# Substitutions in a nanobody modelled against a flavin reductase family protein

The target is a flavin reductase family protein from a Chloroflexota bacterium.

Target sequence: MDFDDREFRNALGMFPSGVTVITTGTEPNFVGMTAQSFSSLSLDPPLVLVCVDKGASVLPLLKDTAAFSVNILPDTAMDTSNYFASSKRPPPPHQFDEHEHVLGETGQPRLASATMVFDCSIHSVLEGGDHEIIVGEVKAFEQQSDEEPILFYGGNYRKMGPPDPSMSW

Starting nanobody, numbered sequentially along the chain: QVQLVESGGALVQPGGSLRLSCAASGFTVSDYISRWYRQAPGKEREWVAGMAGDGSYTSYEDSVKGRFTISRDDARNTVYLQMNSLKPEDTAVYYCNVGDFVDYWGQGTQVTVSS

Predicted structure:
């Protein structure tokens, strides 16, 4: 199959997503990575997944640690999203110096700014072309605020619009 | 004004070596993940190697592990692929890709391994 790479990327971006930061490591050497590839997977056992680029520097530490937290970002946290997406972020042990956190159930950072956190152990790692699929078993979760999530759509950050009562369930 | 240009592709004999270059302009390569892909005639394009923007981590497709090395010269804003012990199966157009959410592709350089 031979199609234009830019067109394919643009087509994928037509599916709006939330934005997460995946955190992992061993104190004081924690790393984080911004990810849009988060998905629920199973209710029993409770599984989620994230797809991680095979070139991502987080990947070896994530697999060695075998645990991670998923931090869902609010619409006020665009700078946090950009920070953890950037190769310019400081290496451990300084990556979280400016990012308040506590350790979750699996020992991984829960960002104070996150609205919802899932603490995971790695259940399995699956091949996915130029990415790996990291399946996590959720050991704990916590809602940290009622803030609205940040969205990513069409290559841009977006905010949710106000609720429309006519579109209630 | 962003551009990636691959070079260094050539015809080589089995067992030979080549170094491919991917020169970037309009952005800083070390801000992003660098990758090499290849596409053999009539086949799907496949990932070959990747390198973290900070240079701390590299990874390789199993069939090239131990033979190929991705590297980078930040001063020249250039990504390399050192290919050793080349086999006929390595014949392909090699493409450089750099980026994260937004990425850029080069136009490719032809590598042919044949006696």
């Amino acid at each position: 199959m031979d199609f234009d790479d830019r067109e394919f990327r643009n087509a994928l971006g037509m599916f709006p997503s939330g934005v997460t930061v995946i955190t992992t490591g061993t104190e004081p050497n924690f790393v984080g990575m911004t990810a849009q590839s988060f998905s629920s997977l199973s209710l029993d056992p409770p599984l989620v997944l994230v797809c991680v680029d095979k070139g991502a520097s987080v990947l070896p530490l994530l697999k060695d640690t075998a645990a991670f937290s998923v931090n869902i970002l609010p619409d006020t946290a665009m700078d946090t999203s950009n920070y953890f997406a950037s190769s310019k972020r400081p290496p451990p042990p300084h990556q979280f110096d400016e990012h308040e956190h506590v350790l979750g159930e699996t020992g991984q950072p829960r960002l104070a700014s996150a609205t919802m956190v899932f603490d995971c152990s790695i259940h399995s790692v699956l091949e996915g072309g130029d990415h790996e699929i990291i399946v996590g078993e959720v050991k704990a979760f916590e809602q940290q605020s009622d803030e609205e999530p940040i969205l990513f759509y069409g290559g841009n950050y977006r905010k949710m619009g106000p609720p429309d009562p006519s579109m209630s369930w | 004004q962003v551009q990636l240009v691959e070079s260094g592709g050539a015809l080589v004999q089995p067992g030979g070596s080549l170094r491919l270059s991917c020169a970037a302009s309009g952005f800083t390569v070390s801000d992003y993940i660098s990758r090499w892909y290849r596409q053999a005639p009539g086949k799907e394009r496949e990932w070959v190697a990747g390198m973290a923007g900070d240079g701390s981590y590299t990874s390789y497709e199993d069939s090239v592990k131990g033979r190929f090395t991705i590297s980078r010269d930040d001063a020249r804003n250039t990504v390399y692929l050192q290919m050793n012990s080349l086999k006929p199966e390595d014949t392909a157009v090699y493409y450089c890709n750099v980026g994260d959410f937004v990425d850029y592709w080069g136009q490719g350089t032809q590598v042919t391994v044949s006696s």

All structures here are computed, and every effect on binding is a prediction drawn from them, not a measurement.

## Step 1: Asp31 to Ile

Asp31, in CDR1 of the nanobody, becomes Ile. The aspartate lies against target Lys88 and forms a salt bridge with it, while its backbone hydrogen-bonds to target Ser87.

The variant ranks far lower than its parent, the starting design, and cannot be placed reliably on the target. Isoleucine cannot pair with the lysine's positive charge, so loss of the salt bridge is the likely cause. The parent is retained.

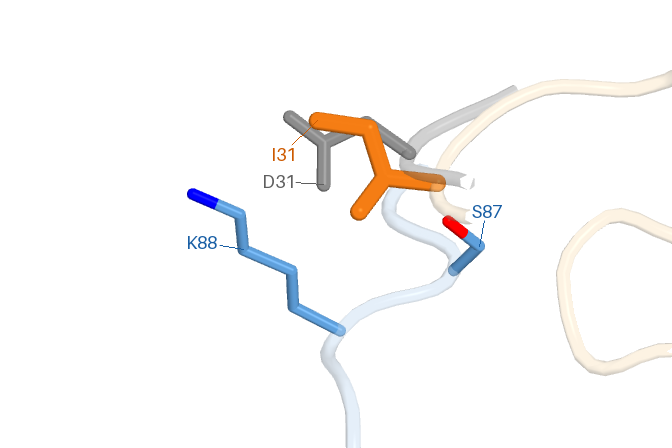
Asp31 to Ile beside target Ser87 and Lys88, with the old side chain in gray, the new one in orange and target residues in blue. The close-ups each come from a single predicted structure, whose polar contacts are dashed; the description keeps to bonds found in a majority of the models.

## Step 2: Met51 to Thr, Ser56 to Asn, Tyr57 to Leu

All three substitutions fall in CDR2. Met51 only grazes target Gly55, and Ser56 target Ser57, whereas Tyr57 lies across target Gly55, Ala56, Ser57 and Pro60.

Predicted binding is much weaker, and no dependable pose emerges. Leucine may cover this stretch of backbone and proline less well than a flat ring, although the other substitutions could also contribute. None is kept.

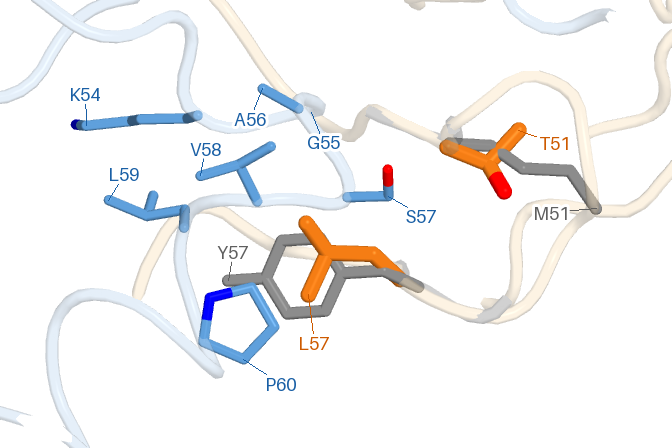
Tyr57 to Leu and Met51 to Thr, overlaid on the parent's pose, with target Lys54 through Pro60.

## Step 3: Ala52 to Ser, Tyr57 to Phe, Phe101 to Met

In CDR2, Ala52 makes a backbone-to-backbone hydrogen bond with target Gly55 and touches target Ser57, while Tyr57 covers the same loop and target Pro60. In CDR3, Phe101 contacts target Thr34, Gln36 and Ala85, and its backbone hydrogen-bonds to target Arg9.

The modelled interface improves, and this variant becomes the parent. Ser52 preserves the alanine's contacts. Phe57 stays on target Gly55, Ser57 and Pro60 but leaves Ala56, suggesting that the tyrosine hydroxyl is dispensable. Met101 exchanges the old contacts for target Phe152, an aromatic partner well suited to a flexible, sulfur-containing side chain. The gain cannot be assigned to any one substitution.

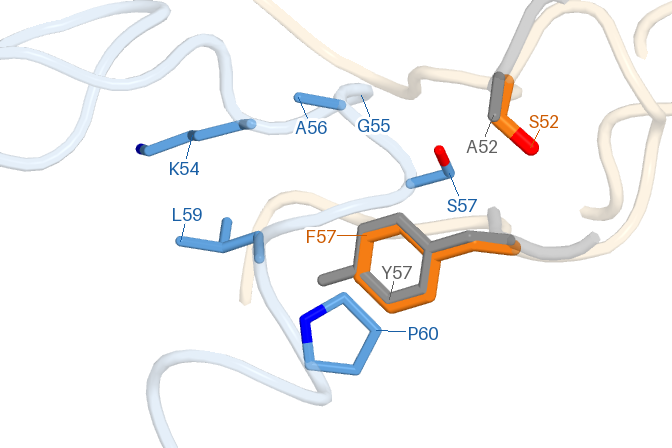
Tyr57 to Phe and Ala52 to Ser near target Gly55, Ala56, Ser57 and Pro60.

## Step 4: Gly50 to Thr, Ser52 to Asn

Both CDR2 positions receive larger side chains. Gly50 has marginal contact with target Gly55, while Ser52 bonds to that residue through the backbone and rests against target Ser57.

Together the substitutions are predicted to be very harmful, leaving the binding mode unresolved. A hydrogen bond between backbones requires a close approach, which extra bulk at either position may obstruct. The parent stands.

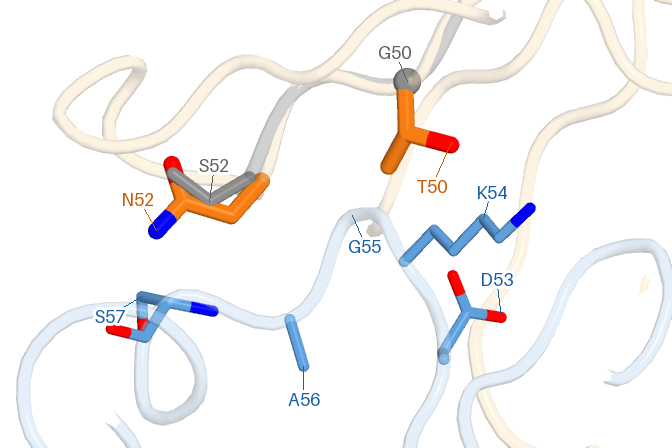
Ser52 to Asn and Gly50 to Thr, overlaid on the parent's pose, with target Asp53 through Ser57.

## Step 5: Arg35 to Leu, Phe57 to Glu, Met101 to Ile

This step alters all three CDRs. Arg35 forms a salt bridge with target Asp53, Phe57 covers target Gly55, Ser57 and Pro60, and Met101 meets target Phe152.

The modelled interface deteriorates sharply, with no trustworthy placement, and the variant is set aside. Leucine cannot maintain the salt bridge, glutamate brings charge to a patch that held a nonpolar ring, and isoleucine has less reach than methionine. Any of these could account for the result.

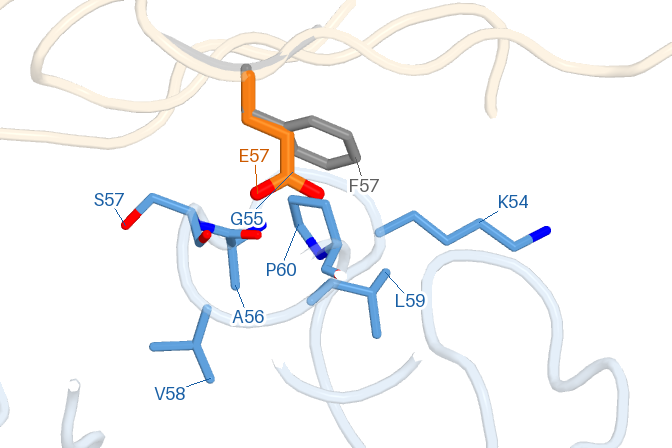
Phe57 to Glu, overlaid on the parent's pose, with target Lys54 through Pro60.

## Step 6: Tyr32 to Phe, Ser52 to Asp, Ser59 to Asp

Tyr32 in CDR1 only brushes target Ser87. In CDR2, Ser52 bonds to the backbone of target Gly55 and touches target Ser57, and Ser59 hydrogen-bonds to the backbone of target Lys54.

This combination ranks far below the parent and yields no convincing complex, so it is dropped. The aspartates are plausible culprits, since they bring charge close to the target backbone and normally cannot donate a hydrogen bond as a serine hydroxyl can. The effect of Phe32 is not separable.

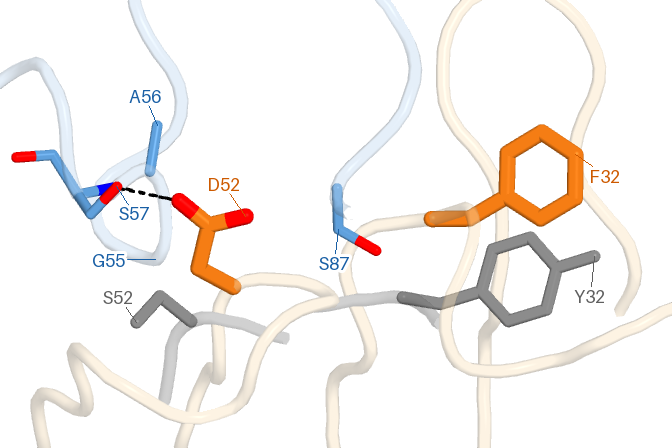
Ser52 to Asp and Tyr32 to Phe with target Gly55, Ala56, Ser57 and Ser87.

## Step 7: Phe57 to Ile, Met101 to His

Two nonpolar contacts are altered: Phe57 on target Gly55, Ser57 and Pro60, and Met101 on target Phe152.

The pair is predicted to weaken binding greatly, and the nanobody's position becomes uncertain. Branched isoleucine lacks the broad face of a ring, while histidine is more polar and less pliable than methionine. Either mismatch may be responsible, and both parental residues stay.

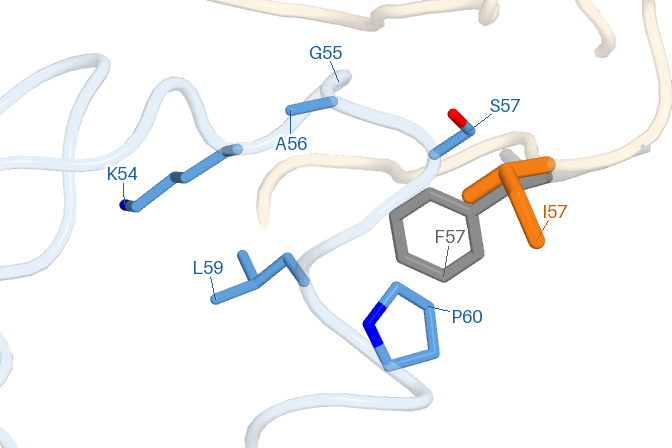
Phe57 to Ile beside target Gly55, Ser57, Leu59 and Pro60.

## Step 8: Ser30 to Arg, Phe57 to Met

Ser30 in CDR1 makes only slight contact with target Ser87. Phe57 in CDR2 spans target Gly55, Ser57 and Pro60.

Predicted binding is far weaker, without a reliable pose, and the parent is unchanged. Arg30 may be repelled by nearby target Lys88. In addition, every variant lacking an aromatic ring at nanobody position 57 has fared poorly, which suggests a preference for one, though each carried other substitutions.

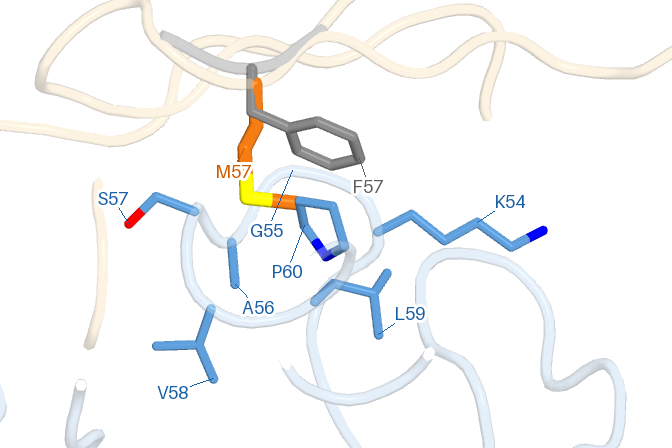
Phe57 to Met, overlaid on the parent's pose, with target Lys54 through Pro60.

## Step 9: Arg35 to Gly, Ser59 to Thr, Asp103 to Glu

Arg35 in CDR1 and Asp103 in CDR3 form salt bridges with target Asp53 and Arg9, respectively. Ser59 in CDR2 hydrogen-bonds to the backbone of target Lys54.

The variant ranks much lower and cannot be docked with confidence. Removing the arginine is the most drastic change and, as in step 5, leaves target Asp53 without that partner. The other substitutions keep their functional groups but change shape or length, and may add to the loss. None is carried forward.

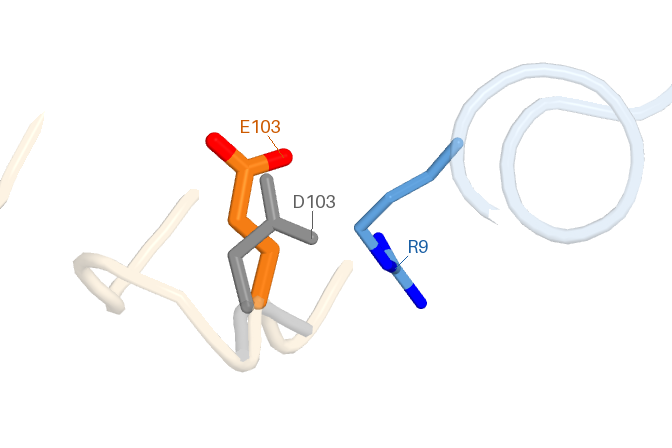
Asp103 to Glu, overlaid on the parent's pose, with target Arg9.

## Step 10: Thr28 to Glu, Ser30 to Asn

Both positions lie in CDR1. Thr28 has no persistent contact with the target, and Ser30 just reaches target Ser87.

The substitutions are predicted to strengthen binding, and both enter the parent. Glu28 forms a salt bridge with target Lys88, while Asn30 lightly touches target Ser87 and Lys88. Nanobody Asp31 loses its close packing with the lysine but keeps its salt bridge, and Met101 gains contact with target Gln36. The added charge pairing is a plausible explanation, although Glu28 is not tested alone.

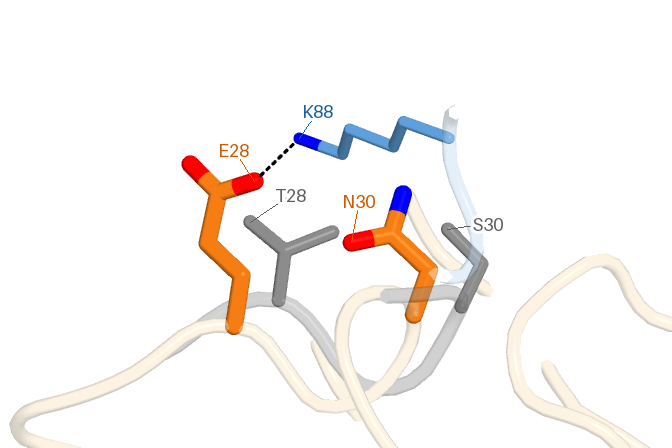
Ser30 to Asn and Thr28 to Glu near target Lys88.

## Step 11: Glu28 to Leu, Asp54 to His, Val102 to Trp

Glu28 in CDR1 pairs with target Lys88. Asp54 in CDR2 skims target Ser57 and Ser87, and Val102 in CDR3 has little contact beyond a light touch on target Arg9.

The modelled interface deteriorates severely, and no clear pose remains. Leucine forfeits the salt bridge, histidine removes another negative charge, and tryptophan may be too large for its site. Their separate effects are unknown, and the parent is retained.

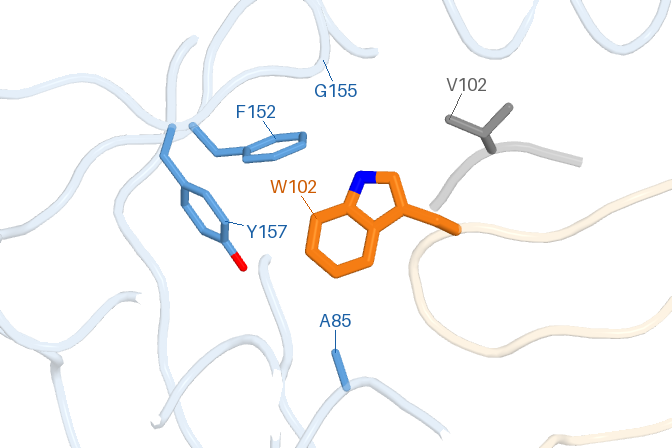
Val102 to Trp with target Ala85, Phe152, Gly155 and Tyr157.

## Step 12: Tyr32 to Gly

This substitution removes the side chain of Tyr32 in CDR1, a residue that only brushes target Ser87.

The variant ranks far higher and becomes the parent. Gly32 itself remains marginal to the interface, but contacts shift elsewhere. Nanobody Asp100 gains a hydrogen bond to target Ser87, and Phe57 extends to target Leu59. The backbone bond from Asp31 to target Ser87 disappears, as does the contact of Met101 with target Gln36. Removing the ring, or making the backbone more flexible, may let the loops settle more favorably against the target.

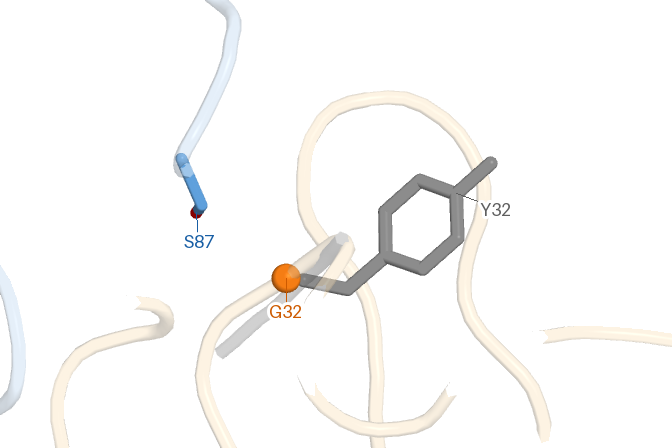
Tyr32 to Gly beside target Ser87.

## Step 13: Asp100 to Leu

Asp100 in CDR3, which hydrogen-bonds to target Ser87, is replaced by a nonpolar residue of similar size.

The change is predicted to be very harmful. Leu100 loses the hydrogen bond and makes only glancing contact with target Ala85 and Ser87. This site therefore appears to need a polar partner, and Asp100 stays.

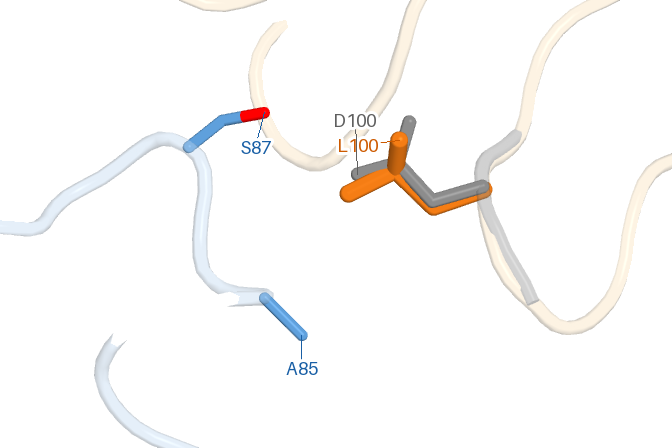
Asp100 to Leu beside target Ala85 and Ser87.

## Step 14: Asp103 to Leu

Leucine replaces Asp103 in CDR3, the salt-bridge partner of Arg9 in a target helix.

Predicted binding is much weaker. Leu103 still lies against the arginine, but nonpolar contact apparently cannot make up for the lost charge pairing. The aspartate is kept.

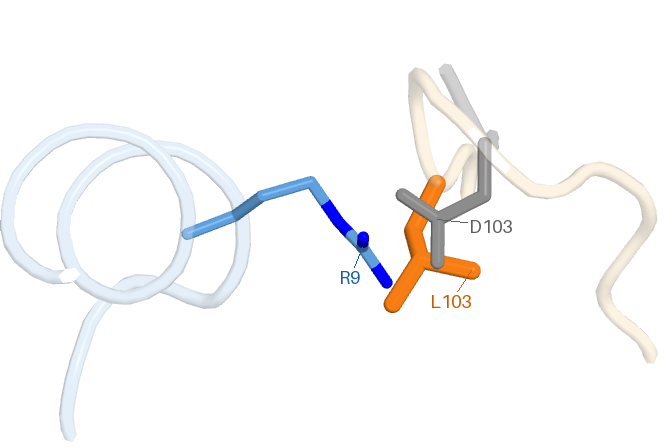
Asp103 to Leu beside target Arg9.

## Step 15: Ser59 to Thr

A methyl group is added to Ser59 in CDR2, which hydrogen-bonds to the backbone of target Lys54.

The variant ranks lower and is not adopted. Thr59 touches target Lys54 without forming the hydrogen bond, and nanobody Phe57 loses contact with target Leu59. The branched side chain may misalign the hydroxyl and nudge CDR2 out of position.

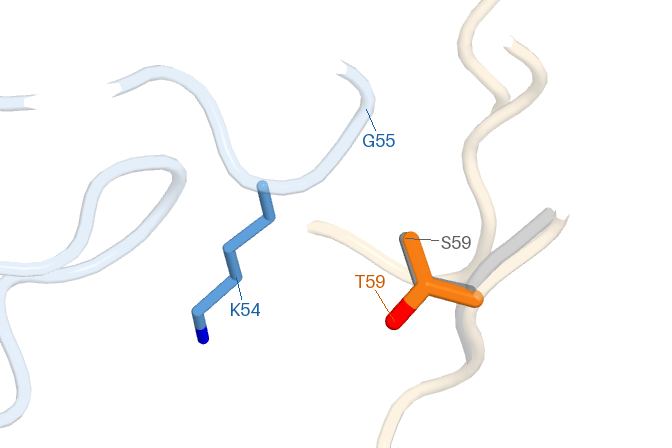
Ser59 to Thr beside target Lys54 and Gly55.

## Final design and target preferences

The best design is the variant from step 12, which ranks far higher than the start and has a confidently predicted interface. It carries Thr28 to Glu, Ser30 to Asn, Tyr32 to Gly, Ala52 to Ser, Tyr57 to Phe and Phe101 to Met.

Final sequence: QVQLVESGGALVQPGGSLRLSCAASGFEVNDGISRWYRQAPGKEREWVAGMSGDGSFTSYEDSVKGRFTISRDDARNTVYLQMNSLKPEDTAVYYCNVGDMVDYWGQGTQVTVSS

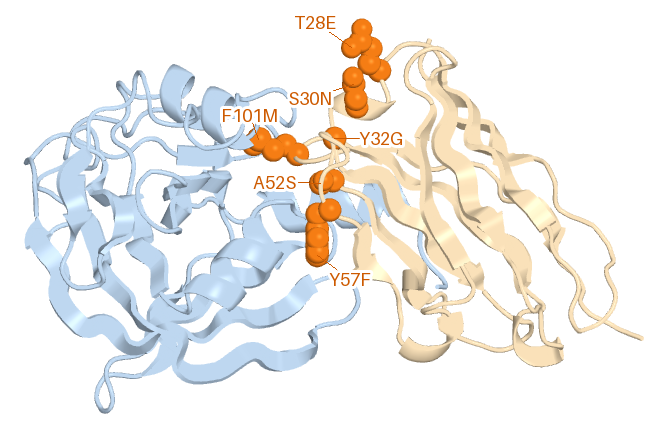
The final complex, with the target in pale blue, the nanobody in pale orange and side chains that differ from the start as orange spheres.

The predictions favor complementary charges and polar partners. Nanobody Glu28 and Asp31 pair with target Lys88, Asp103 with target Arg9, and Arg35 with target Asp53, while Asp100 hydrogen-bonds to target Ser87. Glycine is clearly preferred to tyrosine at nanobody position 32.

Along target Lys54 to Pro60, the models favor small residues at nanobody positions 50 and 52, serine at 59 and an aromatic ring at 57. Met101 supplies nonpolar contact with target Phe152. Of these preferences, only Ser59 is tested in isolation.

Other nanobody contacts are present but never varied: Ile33 with target Asp53, Gly55 and Ala56, Tyr37 with target Asp130, Trp47 with target Lys54 and Asp130, and Arg45 and Trp105 with target Asp5.

The predictions argue most directly against nonpolar replacements for nanobody Asp31, Asp100 and Asp103, and against threonine at 59. With less certainty, they also disfavor removing Arg35, losing the ring at 57, or adding bulk or charge where CDR2 meets the target backbone.